Reshaping a nanobody against an ABM domain-containing protein

The starting design is a 123-residue nanobody that rests its CDR3 loop and part of its framework against an ABM domain-containing protein from a Chloroflexia bacterium. All structures and binding outcomes here are computed, and none has been measured.

Target sequence: MAVAFVRDIPGVAPEVYDAIVAQMGLDEEPPVGLIVHAAGSFGENTWREIEVWDSREAWETFYRDRIVPAVVRVLVESVLDGPPPPEPEYMDVHDLIQ

Starting nanobody, numbered sequentially along the chain: QVQLQESGGGLVQAGGSLRLSCTASGRIDSDYSMGWFRQAPGKDREFVAAISLSSGSTDNAGSVKGRFTISRDNAKNTVYLQMNSLKPEDTAVYYCAAWKASSDNLGRLTFYWGQGTQVTVSS

Predicted structure:
Amino acid sequence: MAVAFVRDIPGVAPEVYDAIVAQMGLDEEPPVGLIVHAAGSFGENTWREIEVWDSREAWETFYRDRIVPAVVRVLVESVLDGPPPPEPEYMDVHDLIQ
Amino acid sequence: QVQLQESGGGLVQAGGSLRLSCTASGRIDSDYSMGWFRQAPGKDREFVAAISLSSGSTDNAGSVKGRFTISRDNAKNTVYLQMNSLKPEDTAVYYCAAWKASSDNLGRLTFYWGQGTQVTVSS
């Protein structure tokens, strides 16, 4: 079942996001199971990501295997000292139009 | 909850070798990774090497690839950083770290840090 969710990550600047993404090698190895990824600044000090994935498992696998190592390599204080992002509230996708 | 104790730092000549050790205690299991970071004076702390406690997979920063090797002794909850062909640029405080991100902690990443051990490489 495809899932959709929003992540609101306090204290992540666009250049920090870009540095983390650069560690993932997405051009060479695209994310498996990704349907939609949109990311940008939201409000005063929040980075918002909108995610739609083929399954919860596909997202959790990508997070564990690709995102976490990239965050570790970048090692930016605003990522390490800030509060963790909240756990996603997953929505089952009933209808998806692209 | 996780405490980390580094040892093995010191003064060494360029081209020499040194082995750092880090022993973990407290609530650490195979879902953790452990690794090494370093901070030179006036610079940001940077990634050096990591090892997964479940798979044993390792990862190294490009600047130390081929010179530094991370390994583990699961019987002692200890990771090692073997540093060969040391250069003055490797002079820094080296920190051991442990972190966990599992499906149960999705969206959270918490680091535990050691106190650091000084490595000084003289020309």
């Amino acid at each position: 079942m495809a899932v959709a969710f929003v992540r609101d990550i306090p204290g992540v600047a666009p250049e920090v996001y870009d540095a983390i993404v650069a560690q993932m090698g997405l051009d060479e190895e695209p994310p498996v199971g990704l349907i939609v990824h949109a990311a940008g600044s939201f409000g005063e000090n929040t980075w918002r990501e909108i995610e739609v994935w083929d399954s919860r498992e596909a997202w959790e696998t990508f997070y564990r295997d690709r995102i976490v190592p990239a965050v570790v390599r970048v090692l930016v204080e605003s990522v390490l000292d800030g509060p963790p992002p909240p756990e996603p509230e997953y929505m089952d996708v009933h209808d998806l139009i692209q | 909850q996780v405490q980390l104790q580094e040892s093995g730092g010191g003064l060494v000549q360029a081209g020499g070798s040194l082995r750092l050790s880090c022993t973990a205690s407290g609530r650490i299991d195979s879902d953790y990774s452990m690794g090494w970071f370093r901070q030179a004076p006036g610079k940001d702390r940077e990634f050096v090497a990591a090892i997964s406690l479940s798979s044993g997979s390792t990862d190294n920063a490009g600047s130390v690839k081929g010179r530094f090797t991370i390994s583990r002794d699961n019987a002692k909850n200890t990771v090692y950083l073997q540093m060969n062909s040391l250069k003055p640029e490797d002079t820094a405080v080296y920190y051991c770290a442990a972190w966990k991100a599992s499906s149960d902690n999705l969206g959270r990443l918490t680091f535990y840090w050691g106190q650091g051990t000084q490595v000084t490489v003289s020309s």

Binder F37, F47, W99 and F111 gather around V72 on a target helix, while binder D59 forms a salt bridge with target R73. In CDR3, L106 reaches target W59, Y63 and P88. Each variant is built on the best design so far, called the reference, and compared with it.

Binder F111 lies against target V72 and L80. In the model, does F111L tighten or loosen the complex? It loosens the modelled complex. No reliable pose emerges, but leucine may be too small to cover this hydrophobic patch.

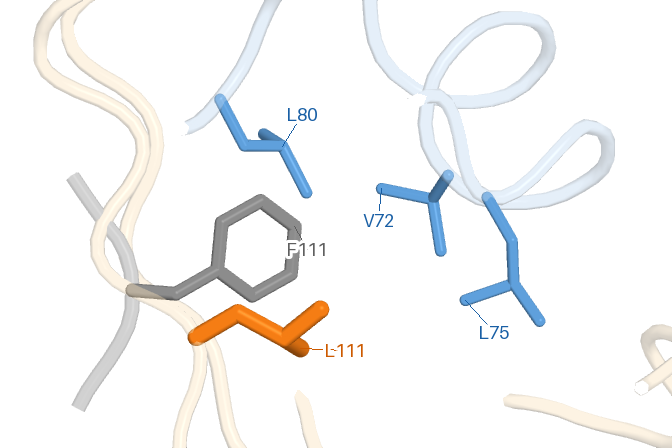
F111L beside target V72, L75 and L80, with the old side chain gray, the new one orange and target residues blue. These views use one predicted model apiece and draw its polar contacts as dashes; a bond that most other predictions lack is treated as absent in the text.

Binder R108 touches target P84, and binder L109 meets target V68 and V71. Should we expect R108Y with L109W to leave binding intact, or alter it? Predicted binding worsens, and the pose is uncertain. The two rings may crowd the interface, though neither can be blamed alone.

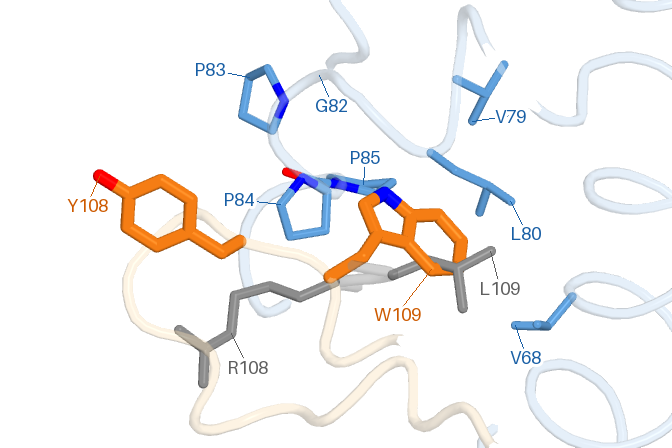
R108Y and L109W near target V68, L80 and P84.

Binder D31 has no steady target contact, while G107 grazes target Y63, P84 and P85. Would a variant with D31S and G107Y be preferred over the reference? Yes, it is predicted to bind far better and becomes the reference.

Y107 hydrogen-bonds to target W59 and Y90 and nestles against target Y63, E87 and P88. The pose shifts, bringing binder N105 onto target E87 and binder L106 onto target R64. Tyrosine plausibly fills space that glycine leaves empty. S31 makes no steady contact, but its contribution is not separated out.

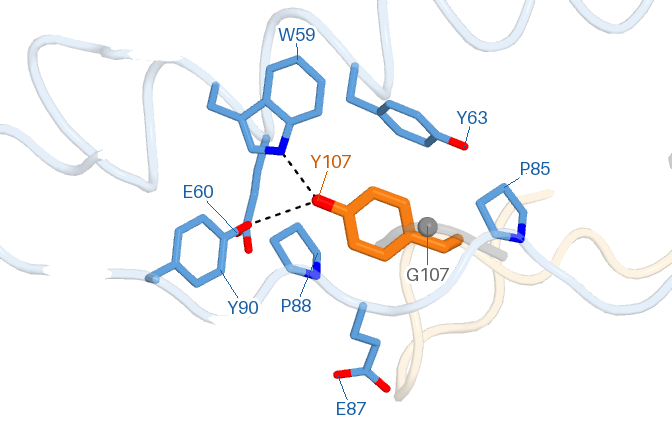
G107Y among target W59, Y63, E87, P88 and Y90.

Binder D59 pairs with target R73, and binder Y107 bonds to target W59 and Y90. Would a variant with D59S and Y107W be expected to bind less well than the reference? Yes, its predicted binding is much weaker. There is no dependable pose, but losing both a charge and the tyrosine hydroxyl could explain it.

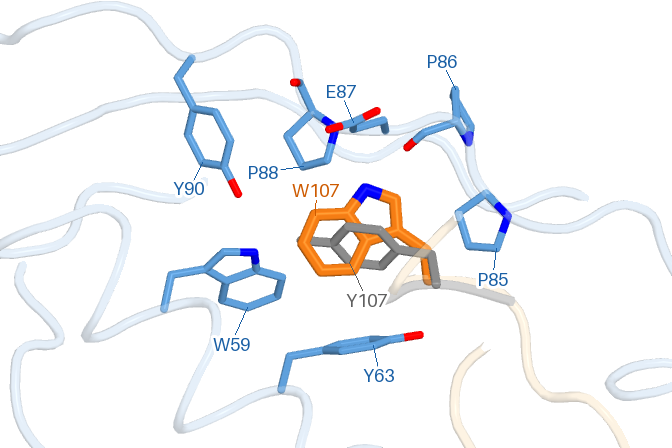
Y107W near target W59, Y63 and Y90.

Binder L106 rests on target E60, Y63 and R64, beside the hydrogen-bonded binder Y107. Does L106I with Y107R disrupt association? Yes, severely in the model. The pose shifts: I106 meets target P88, R107 only brushes target Y63 and P84, and binder N105 leaves target E87. Flexible, charged arginine probably substitutes poorly for a ring, and isoleucine's different branching may also matter.

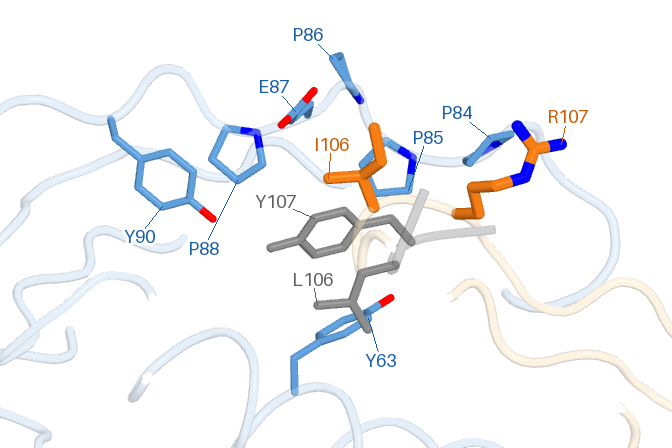
L106I and Y107R near target Y63, P84 and P88.

Binder N105 and Y107 both touch target E87. Does N105G with Y107I tighten or loosen the modelled complex? It loosens it greatly, leaving no trustworthy pose. Both changes remove side-chain hydrogen-bonding groups, and glycine may also make the loop floppier.

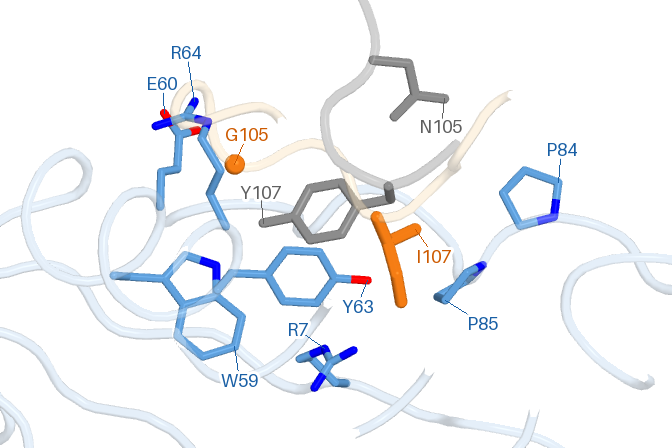
N105G and Y107I laid onto the reference pose, near target W59, Y63 and R64.

Binder S54 has no steady contact, while W99 leans on target V72. Should we expect S54G with W99Y to leave binding intact? No, it is predicted to weaken. Y99 still meets target V72, and binder Y107 adds packing against target W59, so the contacts do not explain the decline.

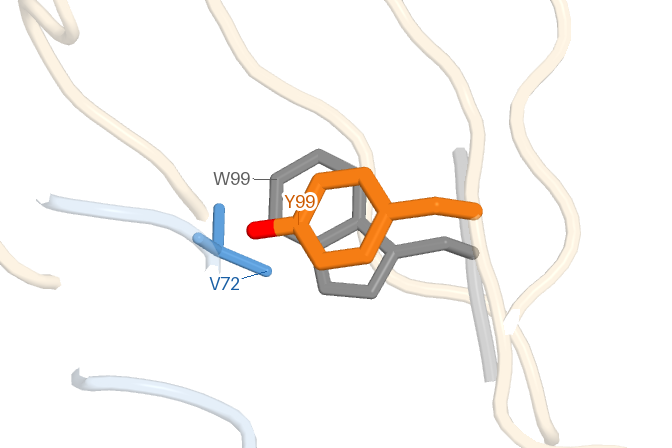
W99Y beside target V72.

Neither binder S33 nor A101 steadily touches the target in the reference. Would a variant with S33T and A101P be preferred? Yes, its computed binding is better, and both changes are carried forward. T33 makes no steady contact, and P101 just grazes target R64. Proline may stiffen CDR3 in a useful shape, though either change could be responsible.

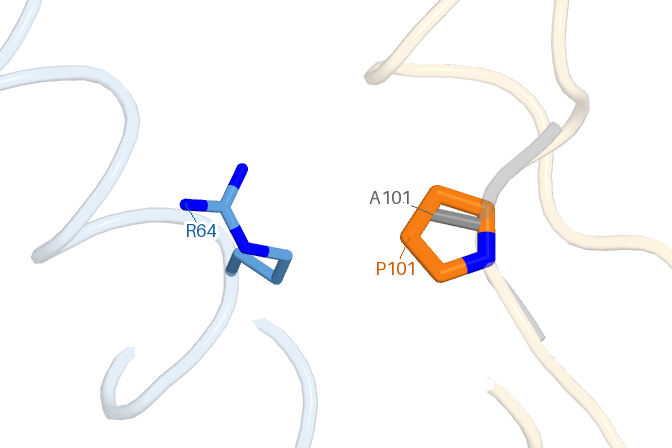
A101P beside target R64.

Binder D104 lightly brushes target E87. Would the D104L variant be expected to bind less well than the reference? Yes, a large loss is predicted. L104 finds no steady partner, and binder D59 loses its packing against target R73. These contacts explain little; perhaps aspartate supports the loop's shape or suits a position exposed to water.

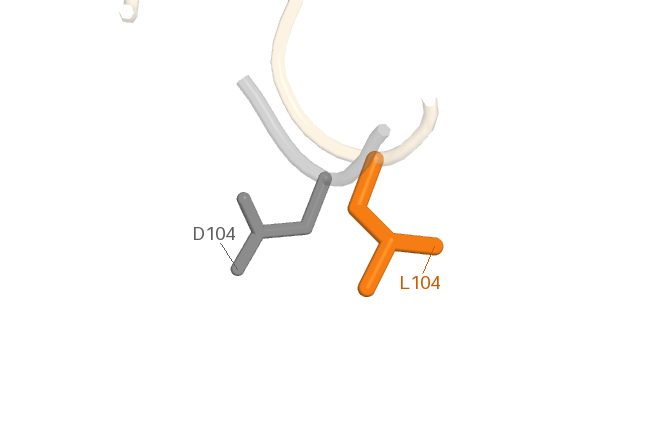
D104L, with no target residue close enough to draw.

Binder Y107 bonds to target W59 and Y90 and lies against target Y63, P85, E87 and P88. Does Y107W alone disrupt association? Yes, modelled association suffers badly. W107 packs broadly and makes a backbone hydrogen bond with target Y63, but tyrosine's hydrogen bonds vanish and binder L106 loses target Y63. A larger ring apparently cannot replace that particular fit.

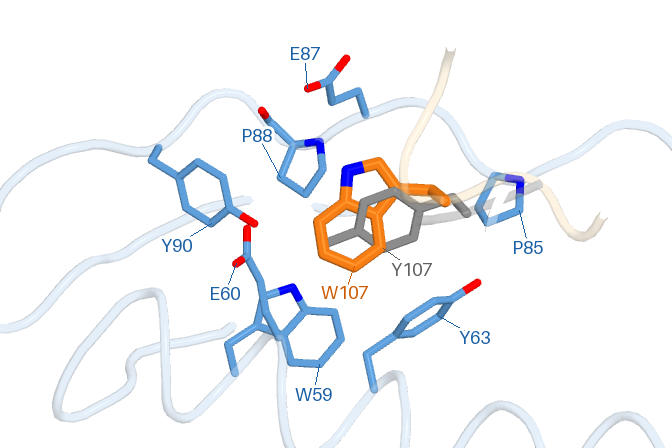
Y107W among target W59, E60, Y63 and Y90.

Binder L106 contacts target E60, Y63 and R64, and binder L109 contacts target V68 and V79. Does L106S with L109Q tighten or loosen the computed complex? It loosens it sharply, and the placement becomes unclear. Polar side chains probably give up the hydrophobic packing these leucines provide.

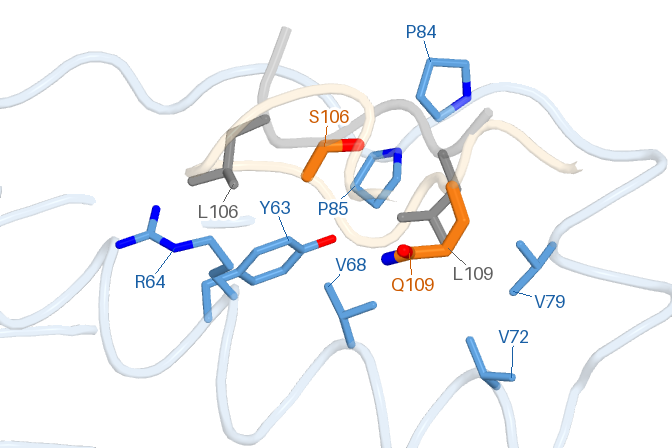
L106S and L109Q laid onto the reference pose, near target Y63, R64, V68 and V79.

Binder D59 holds target R73, while binder L106 sits against target E60, Y63 and R64. Should we expect D59R with L106F to preserve binding or alter it? The prediction is far worse, with no settled pose. Arginine would likely repel target R73, and phenylalanine may be too bulky.

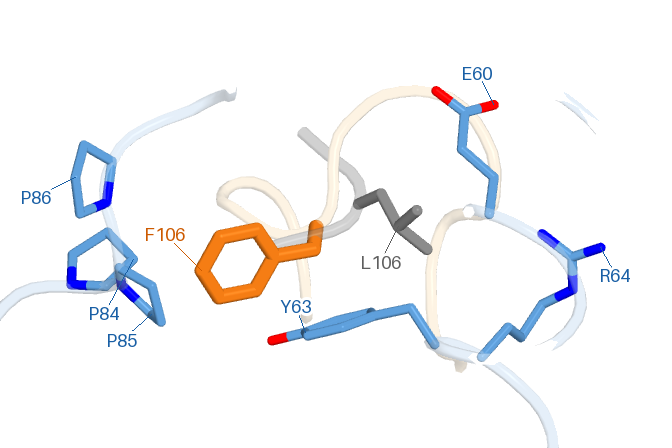
L106F laid onto the reference pose, near target E60, Y63 and R64.

Binder F111 covers target V72, V79 and L80, and binder D59 pairs with target R73. Would a variant with D59Y and F111Y be preferred? No, the reference is predicted to bind far better. The pose is unresolved, but removing the salt bridge and bringing a hydroxyl to a greasy patch are both plausible costs.

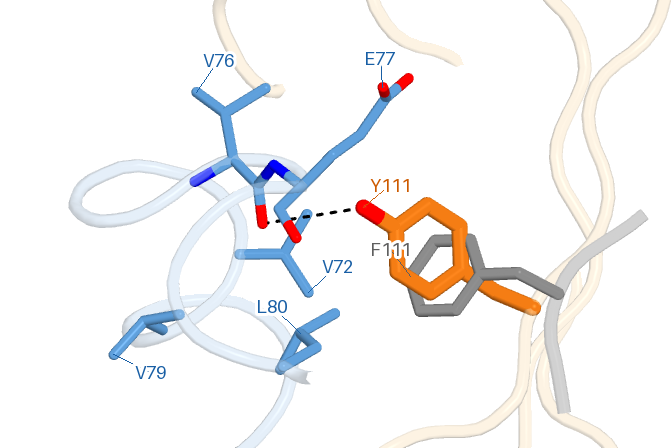
F111Y near target V72, V79 and L80.

Binder K100 has no lasting contact with the target. Would the K100R variant be expected to bind less well than the reference? No, it is predicted to bind better, and it becomes the reference. R100 keeps the positive charge and also lacks a steady partner, so the contacts leave the gain unexplained.

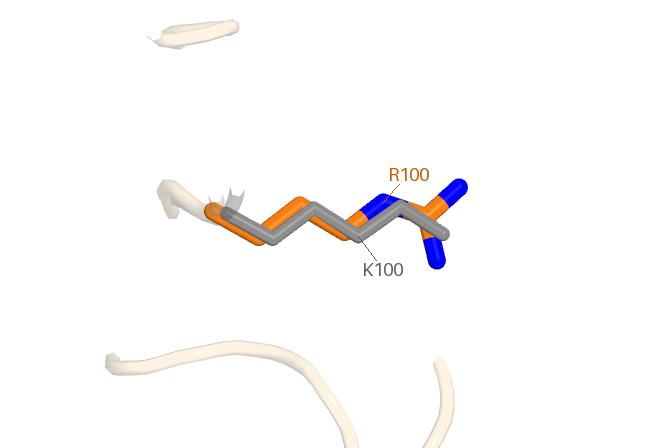
K100R, with no target residue close enough to draw.

Binder S54 still lacks a steady contact, and W99 still meets target V72. Does S54G with W99Y disrupt association in this reference? No, predicted association is about the same, and the reference stays. Y99 keeps the contact with target V72. The earlier cost of this pair may depend on the surrounding sequence.

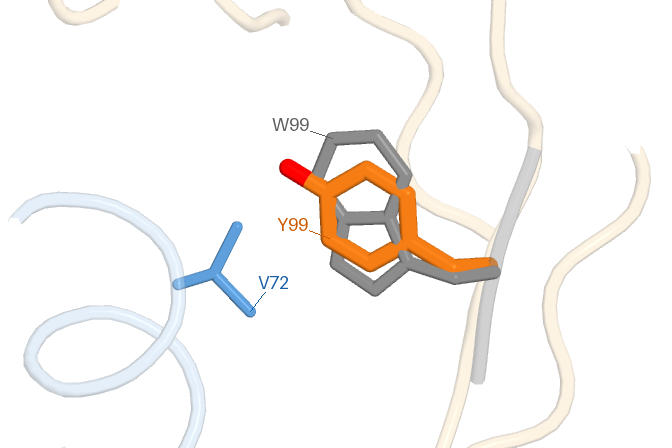
W99Y next to target V72.

Binder Y107 hydrogen-bonds to target W59 and Y90. Does Y107F, which removes only the hydroxyl, tighten or loosen the modelled complex? It loosens it greatly. F107 packs in the same site without those bonds. Elsewhere, binder F37 and L109 gain packing, but binder R45 loses its salt bridge to target E77, and binder D44 comes near that like charge. The hydroxyl appears to be central to tyrosine's value here.

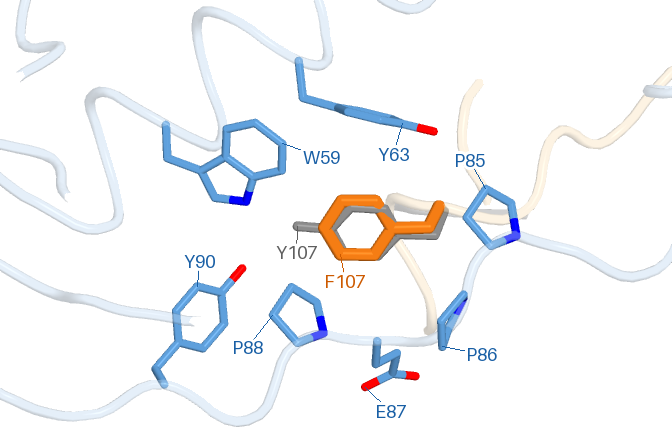
Y107F among target W59, Y63, P88 and Y90.

Binder W99 touches target V72, while binder S103 has no steady partner. Should we expect W99Y with S103D to leave binding intact? Yes, computed binding is about the same, so the reference is kept. Y99 retains target V72, and D103 makes no steady contact. Binder R45 trades its salt bridge with target E77 for a backbone hydrogen bond, while binder F37 and L109 pick up target V76 and V79 respectively. These differences may cancel.

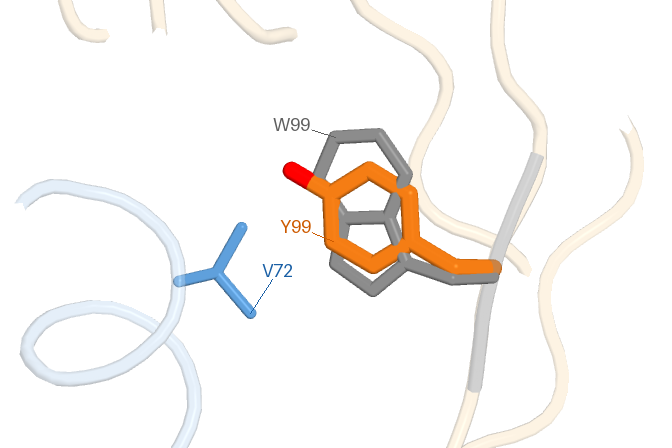
W99Y alongside target V72.

Binder D59 pairs with target R73, and binder N105 hydrogen-bonds to target E87. Would a variant with D59P and N105L be preferred? No, the reference is expected to bind much better. No firm pose results, but neither new side chain can make those polar interactions, a likely source of the loss.

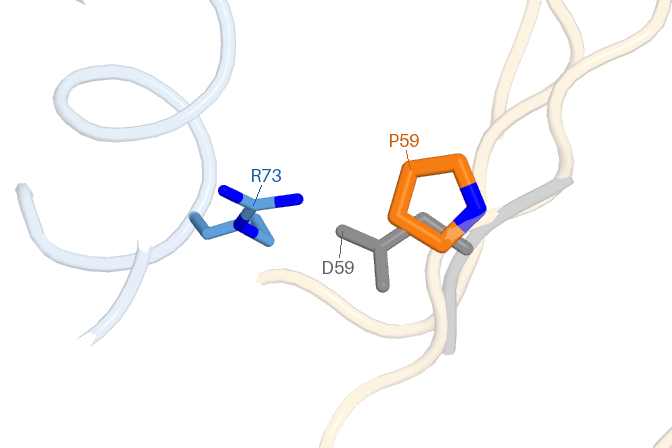
D59P laid onto the reference pose, beside target R73.

Binder Y107 links target W59 and Y90, and binder L109 rests on target V68. Would a variant with Y107L and L109Y be expected to bind less well than the reference? Yes, its computed binding is far weaker, with the pose in doubt. Leucine lacks both ring and hydroxyl, and a tyrosine two positions along apparently cannot compensate.

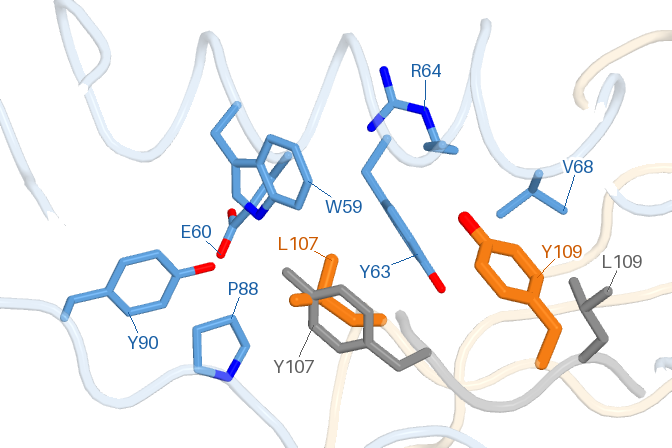
Y107L and L109Y near target W59, Y63, V68 and Y90.

The best design carries D31S, S33T, K100R, A101P and G107Y. It is predicted to bind far better than the start, and its interface is modelled with confidence.

Final sequence: QVQLQESGGGLVQAGGSLRLSCTASGRIDSSYTMGWFRQAPGKDREFVAAISLSSGSTDNAGSVKGRFTISRDNAKNTVYLQMNSLKPEDTAVYYCAAWRPSSDNLYRLTFYWGQGTQVTVSS

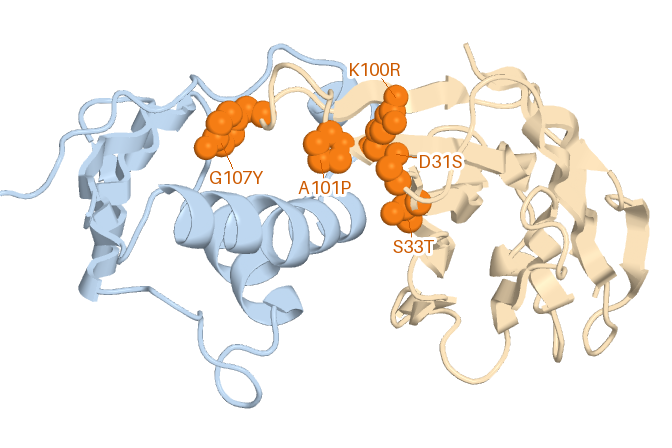
The final complex, with the target pale blue, the binder pale orange and side chains that differ from the start as orange spheres.

The predictions most clearly favor tyrosine at binder position 107, with its ring against target Y63, E87 and P88 and its hydroxyl bonded to target W59 and Y90. Even phenylalanine and tryptophan fall far short. The predictions also favor hydrophobic cover along the target's helices from binder F47, L106, L109 and F111, plus an aromatic residue at 99, where tyrosine is sometimes tolerated.

Around that core, the favored design pairs binder D59 with target R73, binder R45 with target E77, and binder N105 with target E87. The evidence for binder positions 59, 105, 106 and 109 comes only from paired changes, and 45 and 47 are never varied. The predictions also favor keeping binder D104, R100 and the T33 and P101 pair, despite little direct contact. They argue against shrinking binder F111, putting leucine at 104, and combinations that remove the acid at 59 or make the CDR3 leucines polar or bulky.